The target is stage V sporulation protein G from Bacillota, used here as a sequence that may represent a single domain. The site addressed by the binder, a 120-residue nanobody, comprises one face of a helix and a neighbouring strand. All structures and outcomes below are computed, and no statement about binding has been tested by experiment.

Target sequence: MEFKAEIKKTFTGPDKLRAVCSVILDDCFLVKNVRVVEGEKGLFVSLPSRRNVKGEWVEHCFPMTKELRAKLSAAVLEAYEAAVQNEAAAVS

Starting nanobody sequence: QVQLQESGGGLVQPGGSLRLSCAASGSISNLDLIGWYRQDPGKGRELVALIYSSGNTSYAGSVKGRFTISRDNAKNTVYLEMSSLKPEDTAVYYCNALRMLSYYIVLMFWGQGTQVTVSS

Computed backbone of the complex, before any changes:
């Protein structure tokens, strides 16, 4: 399965959200509202999610294997870092 | 904490071959995904090839059958063997690695890049 990530917006504020993006699967399926979030030990890539009755965030769709999640995360984070670099160059 | 250093780039004629190396400063057995991206000037980076800690591989359609990614855990090095090179393969090639600290939290590392030029 091939992933293409499209960064829609980046954030630099005090919260942990760093980006919102879309991911295209095999050039034929779009997943909107994928998020890049800064955790204490690293970044994580969150699929579209909602809170359950216990108040926990649950992803509506997600990679079912560790390898597929790694591939998705790499594609999203590569796109995120490129977008951040472009914004830094534009400001300086 | 992993540093990646690429080598093996250079000038080659169409139809030629090159072998790129990506040496890691630490054990690559702790890296869940290692791969190669390439970038032409003024364009975004393109995924070329991936190798997982399992040994499973994935390739971009444009390089399938011509490029081979492999790993040597003893040398903490990943290789990209490129054959039947075309002018379209001209780019800076970047080594990239991802370590999953958990199912959700990841660290990603980049090398500095090595130039591959395919020209007659």
């Amino acid at each position: 399965m091939e992933f293409k990530a499209e960064i829609k917006k980046t954030f630099t504020g005090p919260d942990k959200l760093r980006a919102v993006c879309s991911v295209i699967l095999d050039d034929c399926f779009l997943v909107k509202n994928v998020r890049v979030v800064e955790g204490e030990k690293g970044l994580f890539v969150s699929l579209p999610s909602r809170r359950n009755v216990k108040g926990e965030w649950v992803e509506h769709c997600f990679p079912m294997t560790k390898e597929l999640r790694a591939k998705l995360s790499a594609a999203v984070l590569e796109a995120y870092e490129a977008a951040v670099q472009n914004e830094a160059a534009a400001v300086s | 904490q992993v540093q990646l250093q690429e080598s093996g780039g250079g000038l080659v004629q169409p139809g030629g071959s090159l072998r790129l190396s990506c040496a890691a400063s630490g054990s690559i057995s702790n890296l869940d995904l290692i791969g190669w991206y390439r970038q032409d000037p003024g364009k975004g980076r393109e995924l070329v090839a991936l190798i997982y800690s399992s040994g499973n591989t994935s390739y971009a359609g444009s390089v399938k059958g011509r490029f081979t990614i492999s790993r040597d855990n003893a040398k903490n090095t990943v290789y990209l063997e490129m054959s039947s090179l075309k002018p379209e393969d001209t780019a800076v090639y970047y080594c990239n690695a991802l370590r999953m600290l958990s199912y959700y939290i990841v660290l990603m590392f980049w090398g500095q890049g090595t130039q591959v030029t395919v020209s007659s």

Residues are numbered sequentially along each chain, without an antibody numbering scheme. In the starting model, the binder's CDR1 and CDR2 meet the target helix at K66, E67, A70 and K71, while its framework meets E78 and E81 further along. CDR3 covers the middle of the helix and extends to the target's loop residue K41 and strand residues G42 and L43. Each trial alters the best design so far, called the parent sequence.

The first trial makes the replacement S54->L in CDR2, where serine forms a hydrogen bond with target E67. The variant is predicted to bind far less tightly than the parent sequence and is discarded. No reliable pose emerges, so there are no new contacts to inspect. The cost may lie in placing a branched, nonpolar side chain beside a carboxylate, and need not come from the missing hydrogen bond itself.

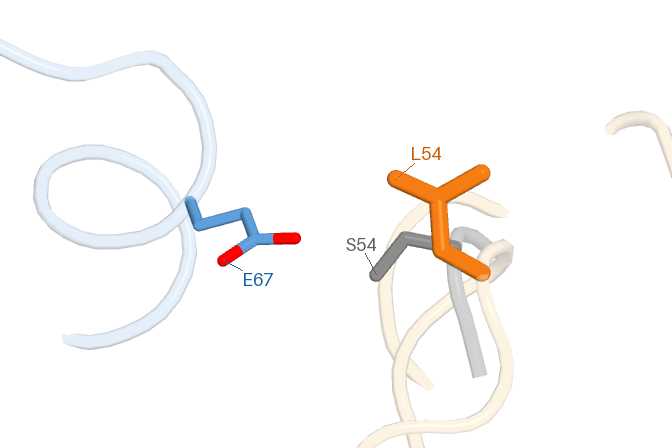
S54->L beside target E67, with the old side chain in gray, the new one in orange and the target in blue. Each close-up shows one of several predicted models, with close polar atoms joined by dashes; a bond that most other predictions lack is treated as absent in the text.

Trial 2 tests Y52->H, at a CDR2 tyrosine that rests against target E67. This replacement would seem to leave predicted affinity lower, and tyrosine stays. Histidine still contacts E67, but the binder loses the salt bridge from D32 to target K66 and the hydrogen bonds from S54 and S58 to target E67 and K71. The smaller, more polar ring probably changes how the surrounding loops sit on the helix.

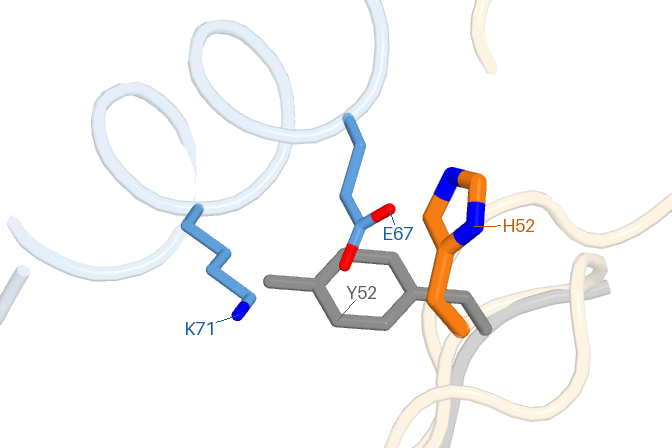
Y52->H with target E67 and K71.

In trial 3, L101->E replaces a CDR3 leucine that lies against target K41. Introduced into this binder, it is a setback for modelled binding and is not kept. Glutamate could in principle pair with the lysine, yet it finds no lasting partner on the target. The charge may be poorly accommodated in this part of the loop, although the contacts do not establish a cause.

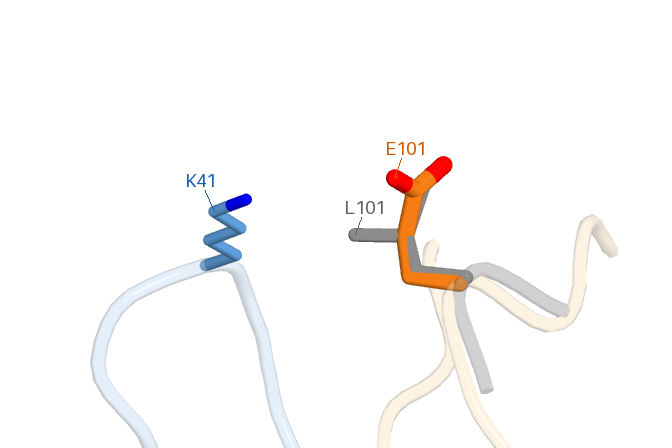
L101->E with target K41.

Trial 4 combines Y103->R and I105->V in CDR3. The tyrosine leans on target R69, bonds to it through its own backbone, and forms a hydrogen bond with the backbone of target P63, while the isoleucine contacts target G42. The main point about this pair is that it strengthens the predicted interaction, and both replacements enter the parent sequence. R103 forms a salt bridge with target E59 and remains against R69 despite their like charges, while V105 contacts target K41, G42 and F44. Between them, binder Y104 gains a backbone hydrogen bond with target V45. Both the charge pairing and the broader strand contact may help, but their contributions cannot be separated.

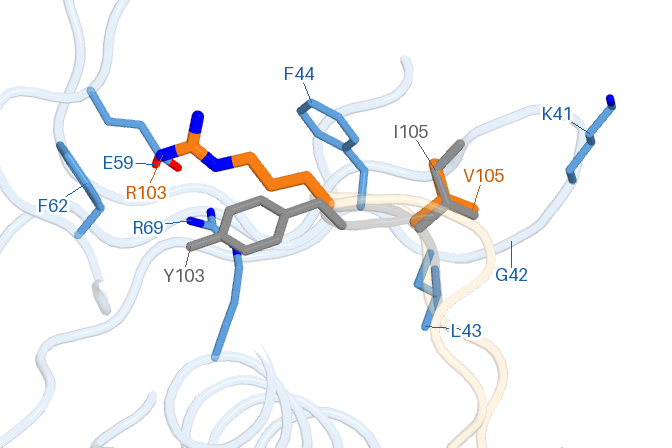
Y103->R and I105->V with target K41 to F44, E59, F62 and R69.

Trial 5 applies V105->L to the valine now touching target K41, G42 and F44. The resulting complex is computed to be tighter than that of the parent sequence, and leucine is carried forward. It keeps those contacts and adds target L43, although binder M100 and L101 draw away from target K66 and K41. The longer side chain plausibly covers the strand's nonpolar surface more fully.

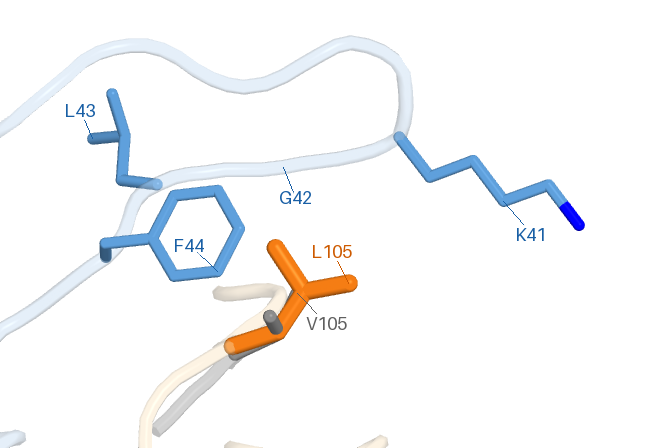
V105->L with target K41, G42, L43 and F44.

In trial 6, L105->P replaces the leucine spanning target K41 to F44. Affinity appears lower in the prediction, so leucine is retained. Proline only grazes G42, L43 and F44, and the losses elsewhere include the backbone bond from binder Y104 to target V45 and the salt bridge from binder R45 to target E78. Its short ring and restricted backbone probably suit an extended segment alongside a strand poorly.

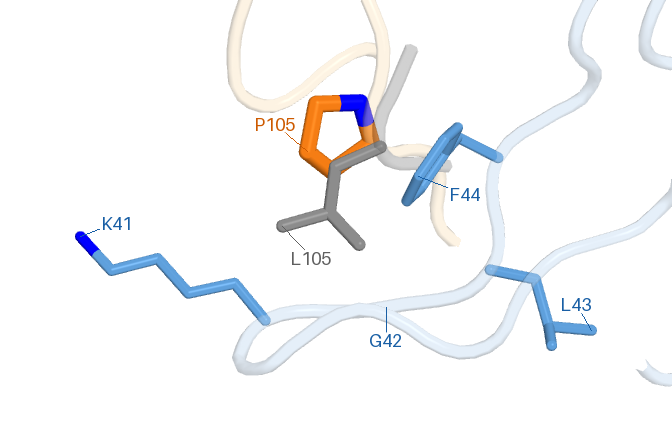
L105->P with target K41, G42, L43 and F44.

Trial 7 tests L101->P, at a CDR3 leucine that by now only brushes target K41. In this binder the replacement is an improvement for predicted binding, and it joins the parent sequence. Proline has no persistent target contact of its own. Instead, binder M100 regains target K66 and adds a backbone hydrogen bond to it, and binder V106 reaches target F44, while Y104 and L105 give up some strand contacts. The benefit is probably indirect, with proline favoring a useful loop shape. Since neither proline nor glutamate holds K41, losing that contact is unlikely to explain trial 3 alone.

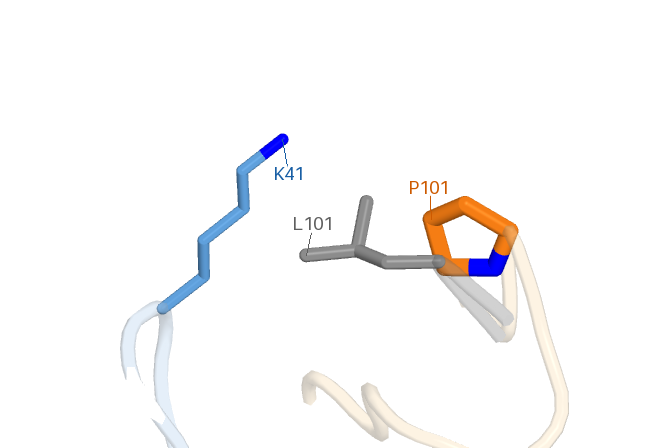
L101->P with target K41.

Trial 8 introduces M100->W in CDR3, where methionine lies against target K66, R69 and A70 and makes the backbone bond to K66. The essential result is a greatly weakened predicted interaction, and the variant is dropped. It cannot be placed on the target with confidence. A likely explanation is that the rigid indole is too large for a space that flexible methionine can fit.

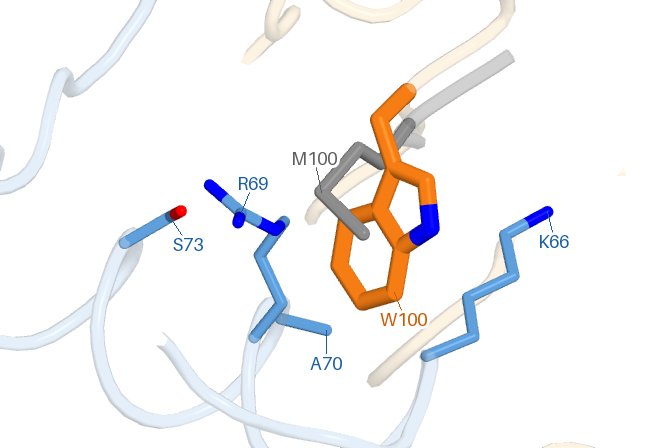
M100->W laid onto the parent sequence's pose, with target K66, R69, A70 and S73.

Trial 9 makes M100->H at the same methionine, amid target K66, R69 and A70. This variant is expected to bind less tightly than the parent sequence, which stands. Histidine keeps R69 and A70 and forms a hydrogen bond with target S73, but loses both interactions with K66. The new polar bond apparently does not compensate for the fit of a pliable, nonpolar chain.

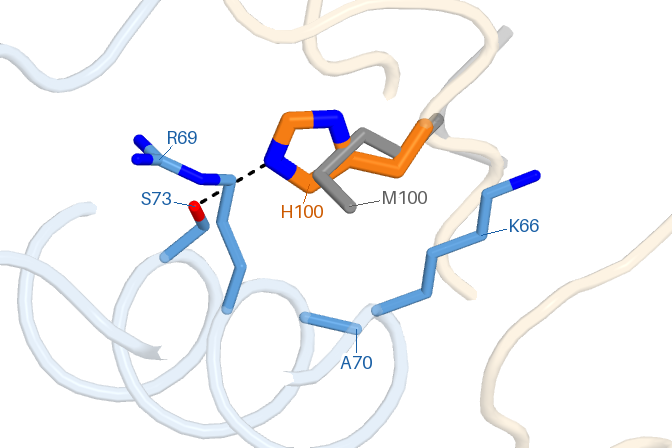
M100->H with target K66, R69, A70 and S73.

Trial 10 pairs L33->Y in CDR1 with L50->V in CDR2, at leucines that contact target A70 and K71 respectively. Together they seem to leave modelled affinity lower, and neither is adopted. Y33 spreads across target A70, K71 and A74, whereas V50 no longer holds any target residue. The shorter valine may leave a gap, or the tyrosine may crowd the helix, and this trial cannot distinguish the two.

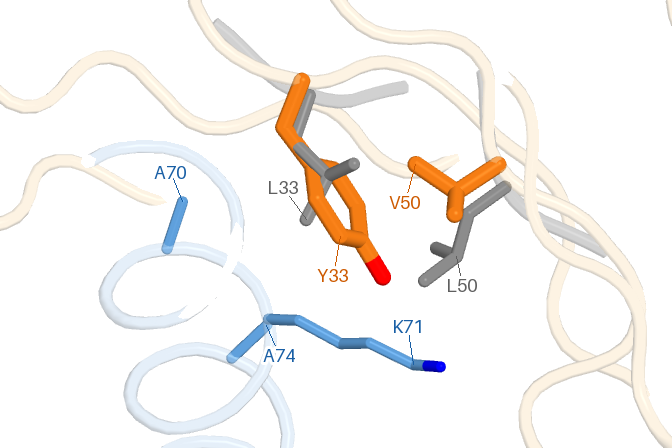
L33->Y and L50->V with target A70, K71 and A74.

Trial 11 combines Y52->F, at the tyrosine against target E67, with M100->N, at the methionine against target K66, R69 and A70. Introduced together, they are a large setback for predicted binding and are rejected. No dependable pose is obtained. The other replacements of M100 cast suspicion on the short, polar asparagine, but removal of the tyrosine hydroxyl may also contribute.

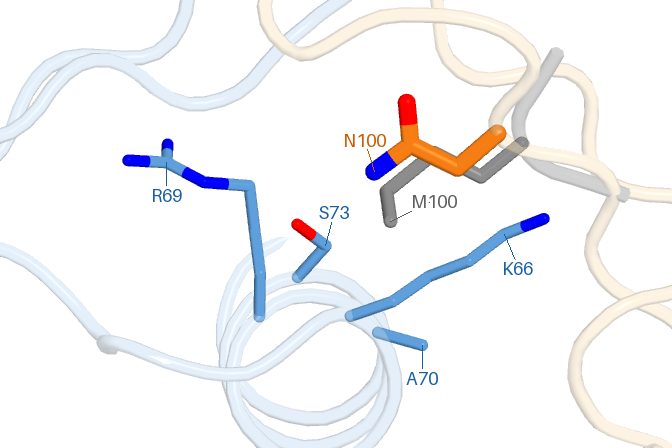
M100->N with target K66, R69, A70 and S73.

In trial 12, S54->K replaces the serine that is hydrogen-bonded to target E67. The point to note is that it leaves the predicted interaction essentially alone, and the parent sequence is unchanged. Lysine makes only glancing contact with E67 and forms no salt bridge. The serine's hydrogen bond therefore appears dispensable, which suggests that leucine's difficulty in the first trial lies in its nonpolar character or branched shape.

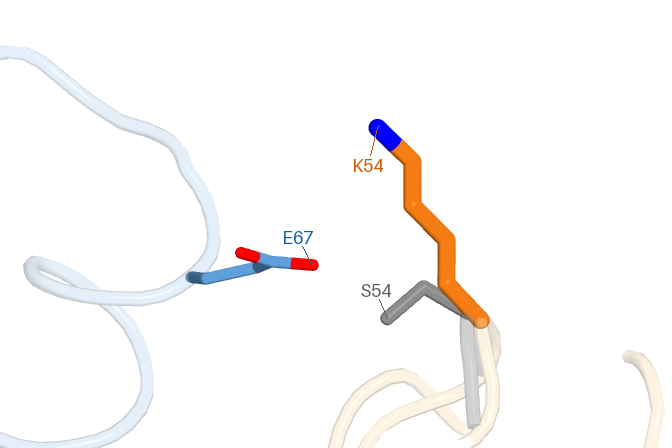
S54->K with target E67.

Trial 13 makes D32->K in CDR1, where aspartate forms a salt bridge with target K66. The complex is predicted to be far weaker than that of the parent sequence, so aspartate remains. Lysine scarcely reaches target K66 and A70, and binder M100 also loses its hold on K66, although Y104 and L105 recover some strand contacts. Exchanging an attractive charge pair for a repulsive one probably loosens this end of the interface.

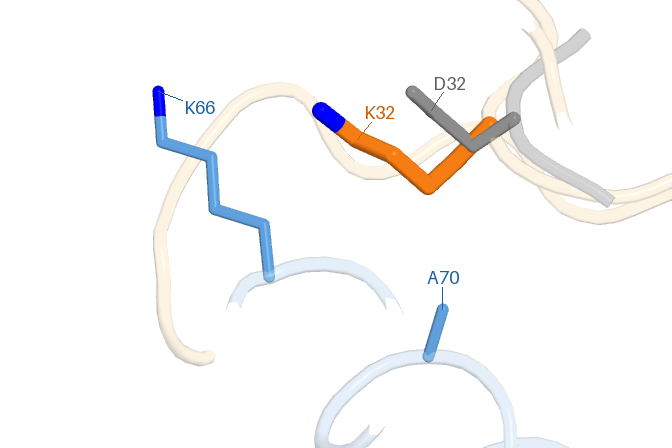
D32->K with target K66 and A70.

Trial 14 tests Y52->V, again at the tyrosine resting on target E67. Computed affinity would seem to stay about where it was, and the parent sequence keeps tyrosine. Valine contacts both E67 and K71 of the target, and binder L33 gains target K71 and A74. An aromatic ring is apparently unnecessary, perhaps because a small nonpolar group can also lie against the aliphatic parts of these charged side chains.

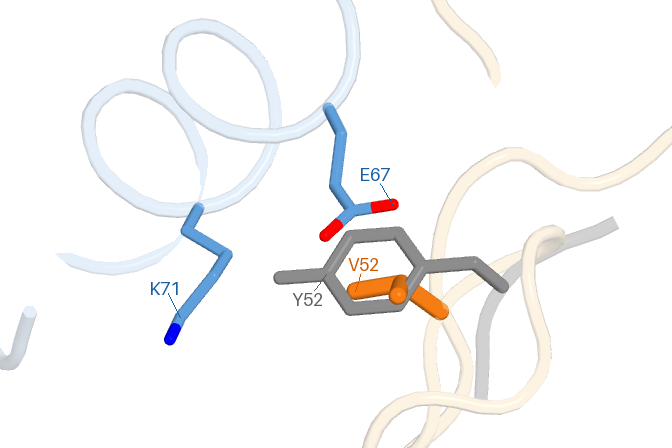
Y52->V with target E67 and K71.

Trial 15 joins Y52->R in CDR2 with Y104->N in CDR3, replacing tyrosines that contact target E67 and F44 respectively. In this binder the pair is a severe setback for modelled binding and is not carried forward. The prediction settles on no credible pose. Either the added charge near the helix or the loss of aromatic contact with F44 could be responsible.

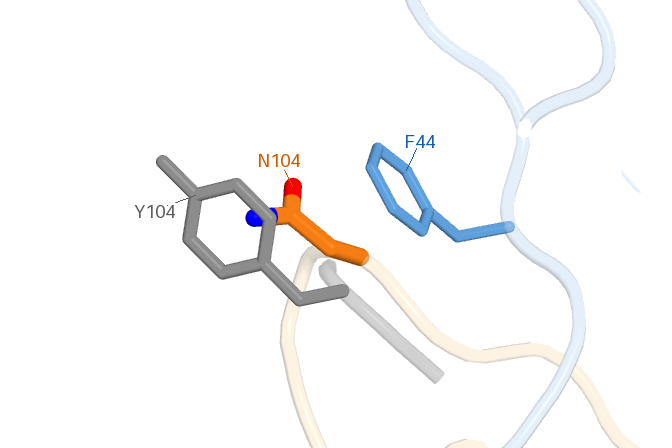
Y104->N laid onto the parent sequence's pose, with target F44.

Trial 16 makes Y52->R alone, at the tyrosine beside target E67. The central finding is that it greatly weakens the predicted interaction, and it too is discarded. Again there is no trustworthy pose. Although arginine might pair with E67, it would also bring a long, positively charged side chain near target K66 and K71, which may be the difficulty. This replacement could account for trial 15 by itself, so the effect of Y104->N remains unknown.

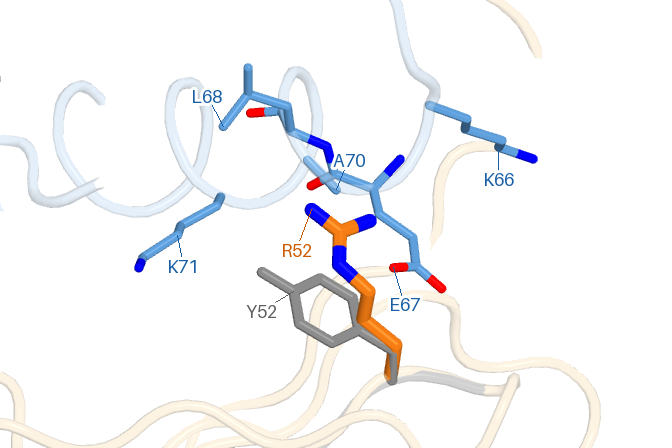
Y52->R laid onto the parent sequence's pose, with target K66, E67, L68, A70 and K71.

The best design overall is the one from trial 7, which carries L101->P, Y103->R and I105->L, the last reached by way of valine. It is predicted to bind far better than the starting nanobody, and its interface is modelled with confidence.

Final nanobody sequence: QVQLQESGGGLVQPGGSLRLSCAASGSISNLDLIGWYRQDPGKGRELVALIYSSGNTSYAGSVKGRFTISRDNAKNTVYLEMSSLKPEDTAVYYCNALRMPSRYLVLMFWGQGTQVTVSS

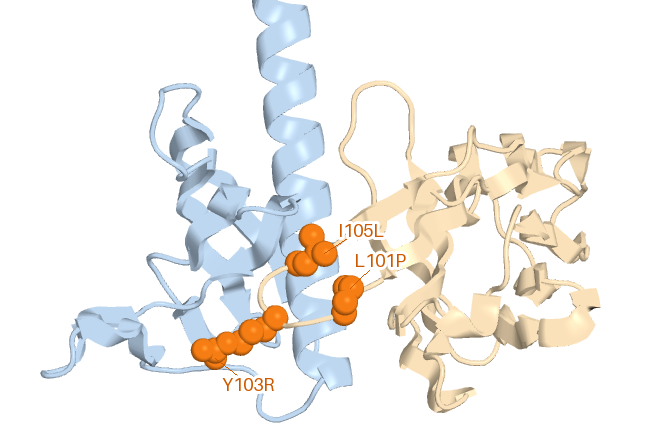
The whole final complex, with the target in pale blue, the binder in pale orange and the side chains that differ from the start as orange spheres.

Taken together, the predictions favor a binder that preserves its fit to the helix while CDR3 engages the adjoining strands. On the helix, they favor aspartate at binder position 32 opposite target K66, flexible and nonpolar methionine at 100, and the original pair of leucines at 33 and 50. Position 52 accepts tyrosine or valine, and position 54 accepts hydrophilic serine or lysine. In CDR3 they favor proline at 101, probably for loop shape, leucine at 105 against the strand, and arginine at 103 facing target E59, although that arginine is never tested alone. Binder L98, V106 and M108 supply further nonpolar contact, and framework Y37, R45 and W110 meet the acidic end of the helix, but these positions are not varied. The predictions disfavor lysine at 32, histidine and especially arginine at 52, leucine at 54, the rings of tryptophan and histidine at 100, glutamate at 101 and proline at 105.